# A nanobody against a bacterial cold shock domain

The target was a cold shock domain-containing protein from a Microbacteriaceae bacterium. Such domains typically bind single-stranded nucleic acids. The site was a face of its β-sheet with several exposed phenylalanines, bordered by loops carrying lysine and arginine.

Target sequence: MPTGHVKFFDNVKGFGFVQSDEGTEAFLHVSNLPDGTTDIKPGTRIEYSIVDSKRGAQVMTMRIIEVPESLEKKQRANARMKNEDLVILVEGLISALDKIRPGIEHGRLPEGASAEKLARLLRTLADQLHS

Starting nanobody: DVQLVESGGGLVNPGGSLRLSCAASGRTISDSLIGWFRQAPGKEREFVVAIYEGYTIKDAVSLEGRFTISRDNAKNTVYLQINSLRPEDTAVYYCASEGGYVRGYVGTDEAYAYWGQGTLVTVSS

Modelled complex:
Amino acid sequence: MPTGHVKFFDNVKGFGFVQSDEGTEAFLHVSNLPDGTTDIKPGTRIEYSIVDSKRGAQVMTMRIIEVPESLEKKQRANARMKNEDLVILVEGLISALDKIRPGIEHGRLPEGASAEKLARLLRTLADQLHS
Amino acid sequence: DVQLVESGGGLVNPGGSLRLSCAASGRTISDSLIGWFRQAPGKEREFVVAIYEGYTIKDAVSLEGRFTISRDNAKNTVYLQINSLRPEDTAVYYCASEGGYVRGYVGTDEAYAYWGQGTLVTVSS
């Protein structure tokens, strides 16, 4: 099956265009997007099949291979915490993890606001390490 | 009130060229899917080419690259350049514009809500 990317998609008008890695363009209708999907971002890499006819080339089936990195995600990746703030985060996490350890031995995890706060701190640290 | 008016048709010799125009009013063509269709005598209307922004889709099998679509946003007009004209190109040529939501594939009548009256191209045999 050809591979390529979404050049354009208008979710109000219900159509867009895709381009193969070789440069061939095809029409993409919203009805041929993956299950439950009504929009797709420009730059999304896809594997797809086409029907090429007197009515033009059009996407028959498709699957998403890779979505483009968002500008928001790129901006967050560049937002490195200062070392002093990162140390504070790490120290807080060590303390919080140490406090939950006895409960885990008895099959208990934090719940409610405590669980939410801990999860948020863990995600924040992960974002700093992964970027 | 959307209106599309085709012009530029006429009688030409085989091998000649024509440029058809589709002037739009009541709608900005830079935001619209615009298609060209043609209907030869006694035949069904068939798709030629469409343009949206800088993207085109065309019937590459039957037309052998002889048809080129372009537009002039300042004049709110779409053009169809037809080269190397042949007797089988004799037809009434129509331009069409979508009505917002595109109900079908680009090469079908269902994709378009507004149609011009057509312009006749006759290629002598």
């Amino acid at each position: 099956m050809p591979t390529g990317h979404v050049k354009f998609f208008d979710n109000v008008k219900g159509f867009g265009f895709v381009q193969s890695d070789e440069g061939t363009e095809a029409f993409l209708h919203v009805s041929n997007l993956p299950d439950g999907t009504t929009d797709i971002k420009p730059g999304t890499r896809i594997e797809y099949s086409i029907v090429d006819s007197k009515r033009g080339a059009q996407v028959m089936t498709m699957r998403i291979i890779e979505v483009p990195e968002s500008l928001e995600k790129k901006q967050r990746a560049n937002a490195r915490m200062k070392n002093e703030d990162l140390v504070i985060l790490v120290e807080g996490l060590i303390s919080a993890l140490d406090k939950i350890r006895p409960g885990i031995e008895h099959g208990r995890l934090p719940e409610g606001a405590s669980a939410e706060k801990l999860a948020r701190l863990l995600r924040t640290l992960a974002d700093q390490l992964h970027s | 009130d959307v209106q599309l008016v085709e012009s530029g048709g006429g009688l030409v010799n085989p091998g000649g060229s024509l440029r058809l125009s589709c002037a739009a009013s009541g709608r900005t063509i830079s935001d619209s899917l615009i298609g060209w269709f043609r209907q030869a005598p006694g035949k069904e209307r068939e798709f030629v080419v469409a343009i949206y922004e800088g993207y085109t889709i065309k019937d590459a099998v039957s037309l052998e690259g002889r048809f080129t679509i372009s537009r002039d946003n300042a004049k709110n007009t779409v053009y169809l350049q037809i080269n190397s004209l042949r007797p089988e190109d004799t037809a009434v040529y129509y331009c069409a514009s979508e009505g917002g939501y595109v109900r079908g594939y680009v090469g079908t009548d269902e994709a378009y809500a507004y149609w011009g009256q057509g312009t006749l191209v006759t290629v002598s045999s």

All structures and changes in binding came from computation, not experiment. Residues are numbered sequentially along each chain, without an antibody numbering scheme.

In the starting model, the nanobody's CDR2 laid Y52, Y55 and I57 across target F8, F15, F17 and F27, and L33 of CDR1 also met target F15. CDR3 ran from target K13, which formed a salt bridge with binder E98, past target H29 to the loop carrying target R55. Each variant was made from the running best, initially this design, and compared with it.

## The aromatic face

Y52D/V106T caused a large decrease in predicted affinity. Binder Y52 had rested against target F8, F15 and F17, and binder V106 against target F27, but the variant could not be placed reliably on the target. Both mutations put polar groups where hydrophobic side chains had covered phenylalanines. Burying them was probably costly, although their effects could not be separated.

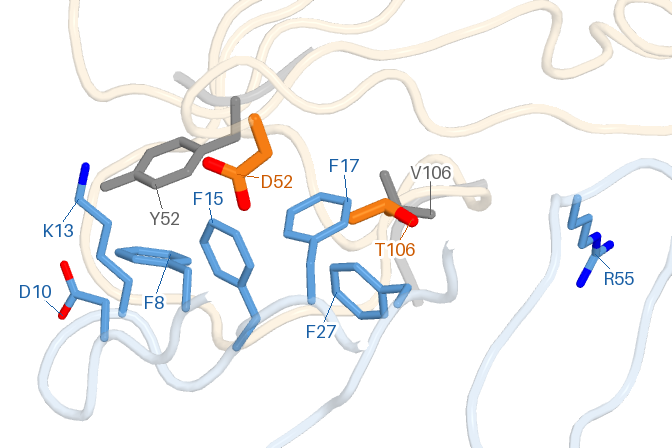
Y52D/V106T near target F8, F15, F17 and F27, with old side chains in gray, new ones in orange and target residues in blue. The close-ups each come from a single predicted structure, whose polar contacts are dashed; the text follows the consensus of the predictions, so the two can differ.

With Y52I/E98Q/Y105T, predicted affinity again fell steeply, and no credible binding mode emerged. Isoleucine kept position 52 hydrophobic but lacked the ring, and glutamine could not preserve the salt bridge to target K13. Threonine was also much shorter than binder Y105, which had touched target F27, H29 and Q58 and hydrogen-bonded to target N32. Any of these could have mattered.

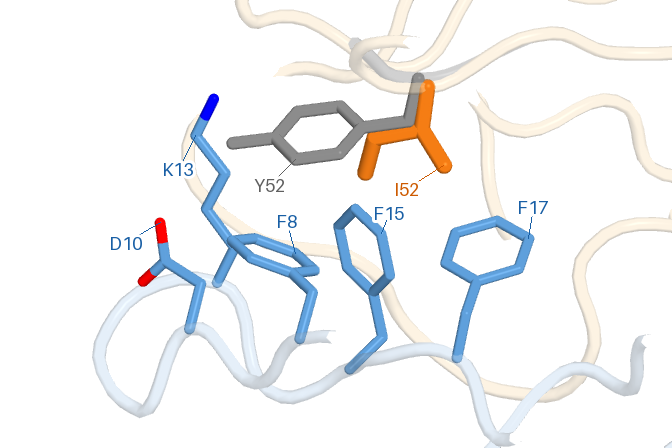
Y52I beside target F8, F15 and F17.

Y52L/Y105A also lowered predicted affinity greatly, leaving the arrangement of the complex uncertain. Binder E98 was untouched this time, so keeping that charge was not enough. Removing two rings from the target's aromatic face probably gave up too much packing. The starting design remained the running best.

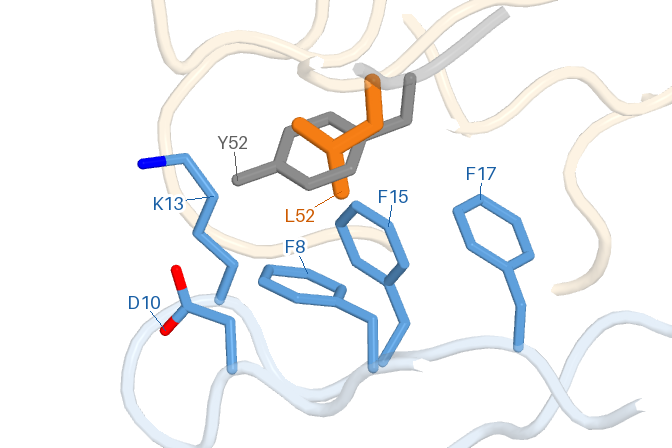
Y52L with target F8, D10, K13, F15 and F17.

## The target's K54–R55 loop

D59G increased predicted affinity and became the running best. The aspartate had lain against target K54, whereas glycine only grazed target K54 and G56. Next door, however, binder A60 gained a main-chain hydrogen bond with the backbone of target K54. An acid near a lysine might look worth keeping, but removing the side chain seems to have let the two backbones meet.

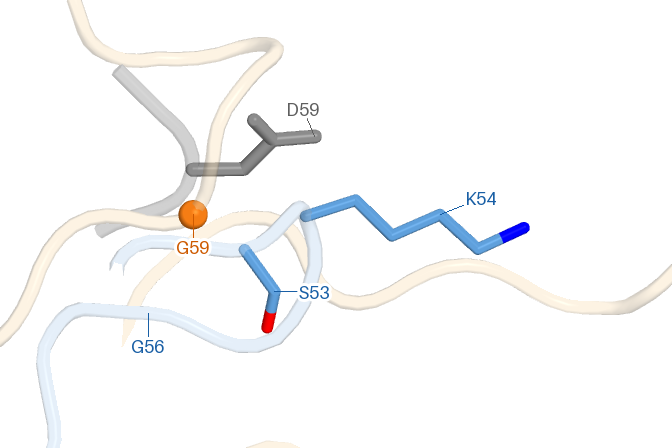
D59G next to target S53, K54 and G56.

Predicted affinity rose again with Y105D/G107R, and both mutations were carried forward. Binder G107 had made a backbone hydrogen bond with target R55. The arginine lay against target F17, R55 and G56 and hydrogen-bonded to the backbone of target R55 and A57. Of the tyrosine's partners, binder D105 kept only target F27.

The nanobody also shifted. Its Y52 left target F17 and picked up target D10 and K13, hydrogen-bonding to the aspartate, while binder F47 and Y55 lost target R55 and K7, respectively. Arginine can suit even a basic loop when its partners are backbone carbonyls and a nearby ring. That plausibly helped, but the gain belonged to the pair of mutations.

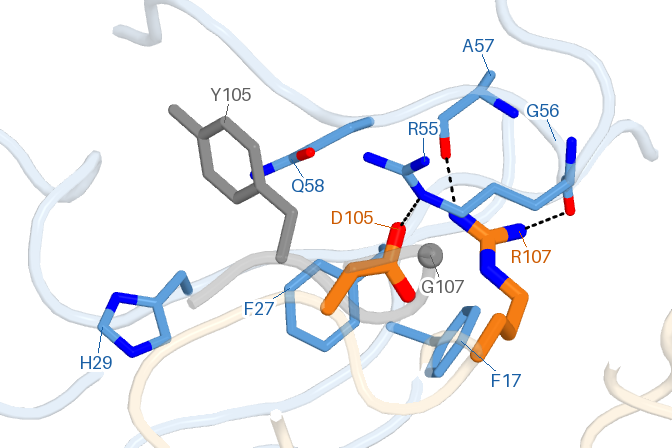
Y105D/G107R among target F17, F27, H29, R55 and A57.

## Around target F15

Y52T/V102I decreased predicted affinity. Threonine reached only target F8, giving up target D10, K13 and F15. Binder I102 still met target F15 and H29, but lay against target K13 without the valine's backbone hydrogen bond to it. The salt bridge from binder E98 disappeared too. Binder Y55 found new contacts with target K7, F17 and E25, apparently too little to compensate.

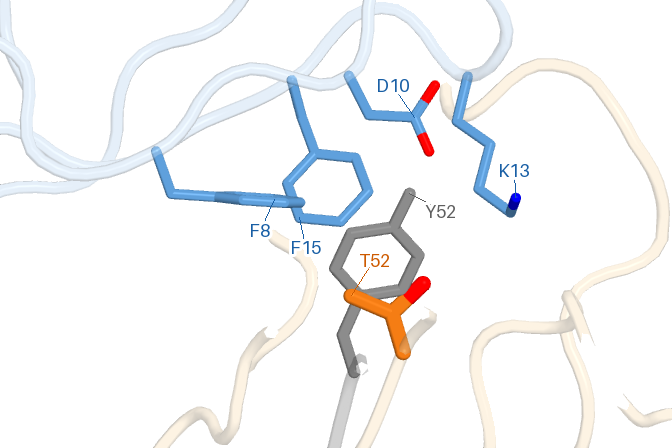
Y52T facing target F8, D10, K13 and F15.

A large drop in predicted affinity followed L33F/Y55W/V102E. Binder L33 and V102 had both covered target F15, and binder Y55 had covered target F8. No dependable complex was obtained, so crowding by the larger rings and burial of the glutamate were both possible causes.

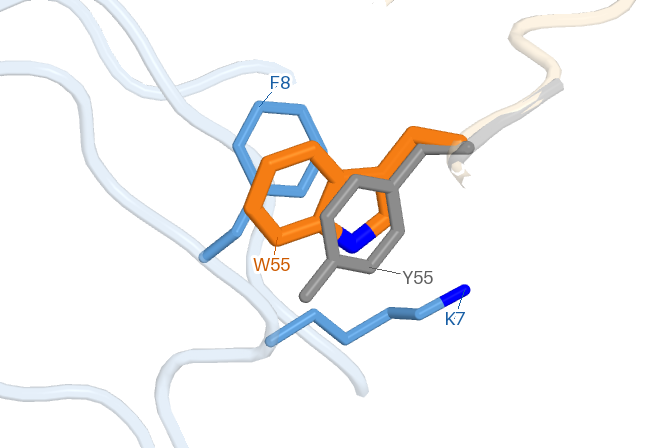
Y55W near target K7 and F8.

L33F alone decreased predicted affinity sharply, again without a trustworthy placement. This mutation was therefore enough to produce a loss like the previous one, though that did not clear the other two. Leucine had fitted against target F15, and I suspect the larger, more rigid phenylalanine had no room there. An aromatic surface need not welcome another ring at every position.

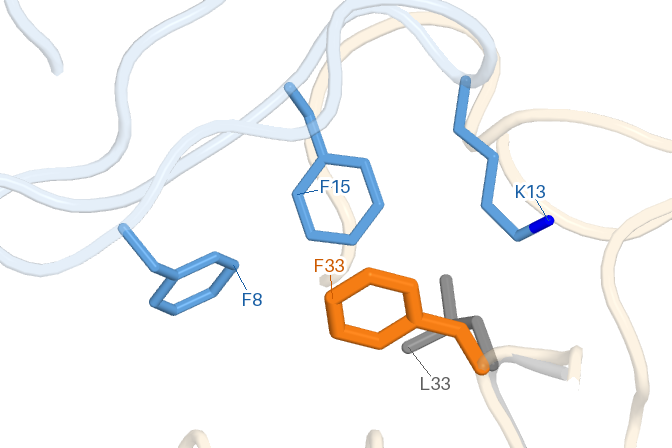
L33F alongside target F8, K13 and F15.

## CDR3 beside target R55 and Q58

D105N/R107N/T108L lowered predicted affinity. Binder N105 lost target F27 and merely brushed target H29, while binder N107 had none of the arginine's hydrogen bonds and only skimmed target Q58. The nanobody moved, and position 108, previously against target R55 alone, now also met target F27, G56 and Q58, with a backbone hydrogen bond to the last. Binder F37 and F47 reached target R55 as well, but binder Y101 lost target G14 and V30. The new packing seemingly did not repay what was surrendered.

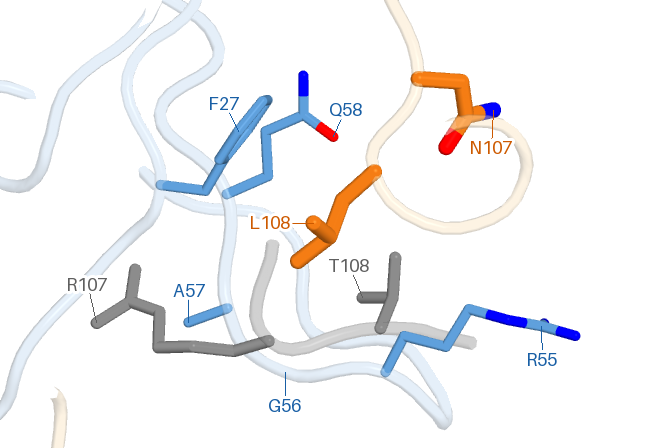
R107N/T108L with target F27, R55, G56 and Q58.

## The rim near target F8, K13 and H29

Predicted affinity went down with Y55V. Both the tyrosine and the valine touched target F8, so the contacts alone did not explain the result. A broad ring may simply cover that phenylalanine better than a short, branched side chain does.

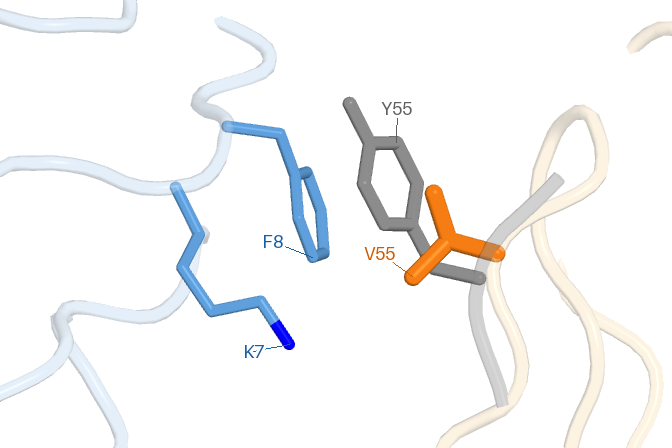
Y55V beside target K7 and F8.

R103S left predicted affinity essentially unchanged and was not kept. Arginine and serine each made only glancing contact with target H29, suggesting that neither length nor charge counted for much at this binder position.

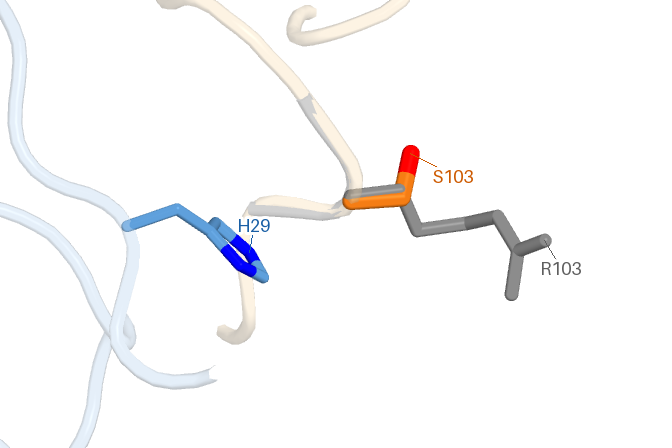
R103S near target H29.

Y52F/Y101P/R103P raised predicted affinity and became the running best. Binder F52 kept the contacts with target F8, D10, K13 and F15, losing the hydroxyl's hydrogen bond to D10. Binder P101 gave up the tyrosine's hold on target G14 and V30 and only grazed target V12 and K13, while position 103 stayed at the fringe of target H29. Binder E53 also came close to target D10, a pairing of like charges.

These contacts offered no obvious reason for a gain. The prolines may have stiffened CDR3 on either side of binder V102, whose backbone hydrogen-bonded to target K13 and H29, but none of the three mutations was tested alone.

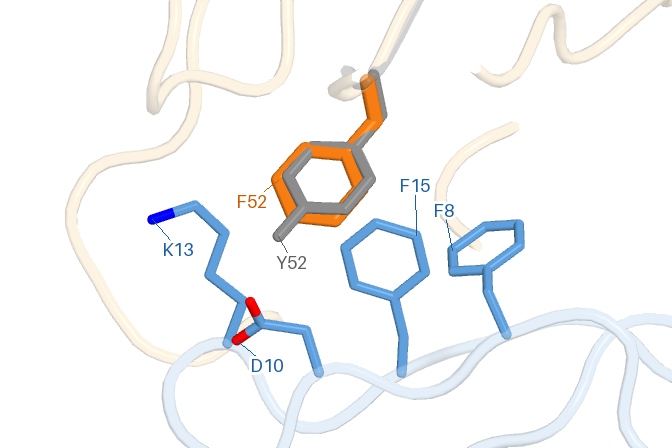
Y52F among target F8, D10, K13 and F15.

## Around target F17 and F27

L33S/F52I/R107L brought a large decrease in predicted affinity, and the variant had no convincing position on the target. Serine shortened the side chain covering target F15, and isoleucine removed the ring beside target F8 and F15. Leucine could not reproduce the arginine's hydrogen bonds to the backbone of target R55 and A57. Several supports were probably weakened at once.

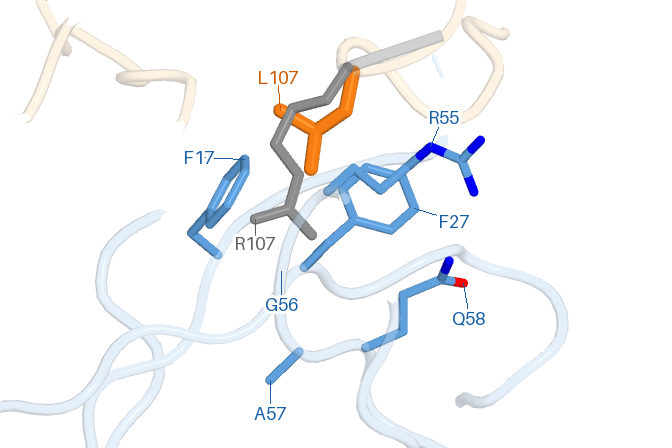
R107L near target F17, R55, G56 and A57.

Predicted affinity also fell heavily with G104S/D105Y/R107P, which gave no reliable complex. In the running best, binder G104 sat lightly by target F27 and H29, and binder D105 touched target F27 and now hydrogen-bonded to target Q58. Tyrosine had been accommodated at 105 in the starting design, but might no longer have fitted the altered loop. Proline at 107 both removed the arginine's hydrogen-bonding group and restricted the backbone.

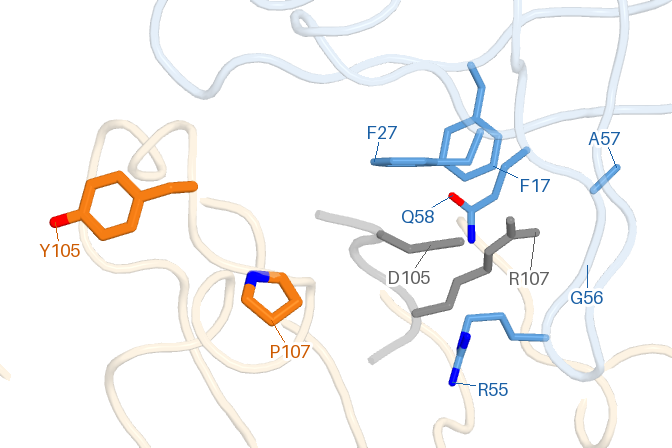
D105Y/R107P with target F17, F27, R55 and Q58.

I57K by itself greatly decreased predicted affinity. The isoleucine had rested on target F17, and the lysine variant could not be positioned with confidence. Most likely this spot needed a compact hydrophobic side chain, and lysine brought a charge that was expensive to take out of water.

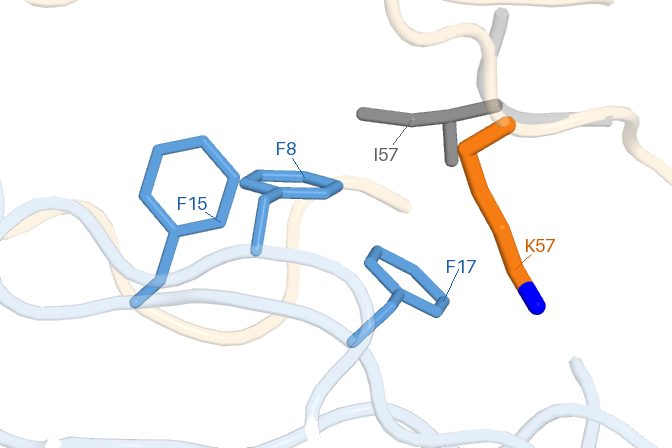
I57K facing target F8, F15 and F17.

For G100A/D105F/R107K, the decrease in predicted affinity was large and the binding mode unresolved. Lysine retained the charge at 107, but lacked the flat guanidinium group suited to bridging the backbone of target R55 and A57. Phenylalanine could not replace the aspartate's hydrogen bond to target Q58. Binder G100 had made no consistent contact, though alanine could have changed the loop's shape, so the lysine could not be singled out.

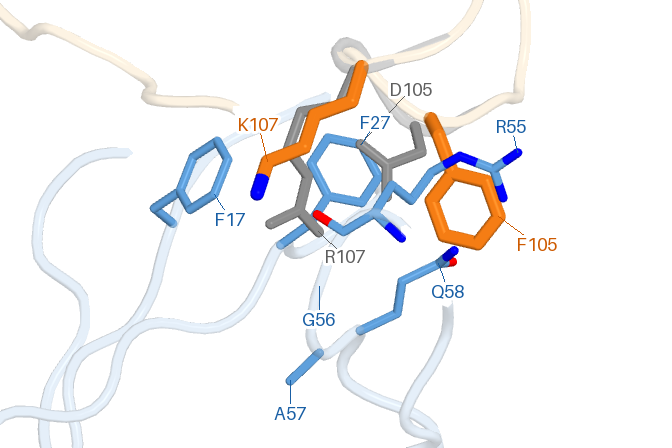
D105F/R107K beside target F17, F27, R55, A57 and Q58.

## CDR3 across the sheet

V102T/P103G/T108D reduced predicted affinity by a wide margin. Binder T102 had no persistent contact, losing the valine's packing against target F15 and its backbone hydrogen bonds to target K13 and H29. Binder G103 also came away, and binder D31 lost its hydrogen bond to target K13. Binder D108 did turn the contact with target R55 into a salt bridge, but that apparently could not offset the release of a more polar, more flexible loop.

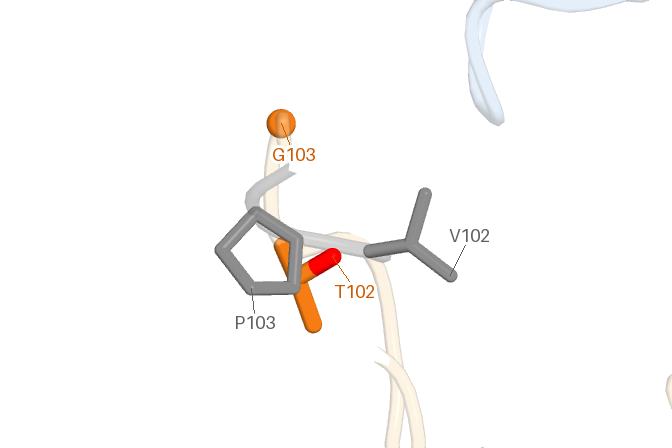
V102T/P103G in the nanobody.

With F52L/G104F/D105L, predicted affinity dropped far below that of the running best, and no well-defined complex resulted. The mutations removed the ring next to target F8 and F15, added bulk where glycine had skirted target F27 and H29, and eliminated the side chain that hydrogen-bonded to target Q58. Lost packing and crowding were both plausible.

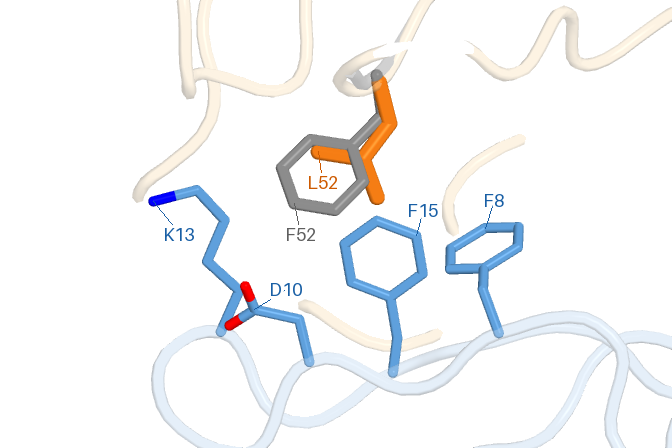
F52L near target F8, D10, K13 and F15.

## The whole interface

The best design overall carried Y52F/D59G/Y101P/R103P/Y105D/G107R. Its predicted affinity was far higher than that of the starting nanobody, and its interface was modelled with moderate confidence.

Final nanobody: DVQLVESGGGLVNPGGSLRLSCAASGRTISDSLIGWFRQAPGKEREFVVAIFEGYTIKGAVSLEGRFTISRDNAKNTVYLQINSLRPEDTAVYYCASEGGPVPGDVRTDEAYAYWGQGTLVTVSS

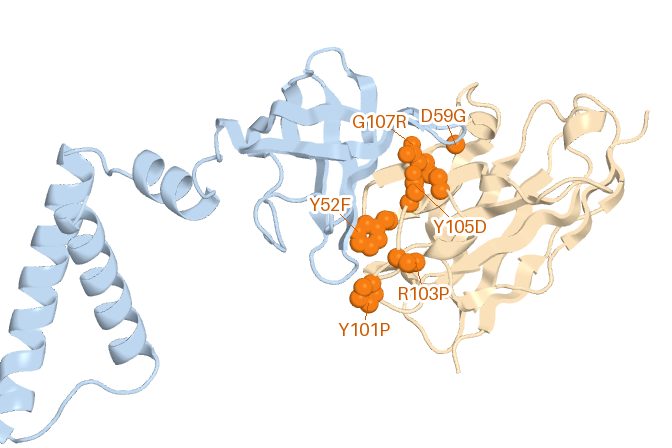
The final complex, with the target in pale blue, the nanobody in pale orange and side chains that differ from the start as orange spheres.

The predictions favored a closely fitted hydrophobic cover for target F8, F15, F17 and F27, made of aliphatic side chains at binder positions 33, 57, 102 and 106 and aromatic rings at 52 and 55. Single mutations supported leucine over phenylalanine at 33, tyrosine over valine at 55 and isoleucine over lysine at 57. Every variant without a ring at 52 lost predicted affinity, although each carried other mutations too.

Around that core, the favored designs held the target's loops largely through hydrogen bonds involving backbone atoms. Binder D31 and V102 engaged target K13, assisted by the salt bridge from binder E98. On the other side, binder R107 reached the backbone of target R55 and A57, and binder D105 met target Q58. Glycine was preferred to aspartate at binder position 59, and prolines at 101 and 103 were favored in combination with F52.

The predictions argued against putting polar or charged groups in place of the hydrophobic cover, enlarging binder position 33, or shrinking the rings at 52 and 55. On the evidence of combined mutations, they also argued against replacing binder V102 or R107, even in exchange for new packing or a salt bridge elsewhere.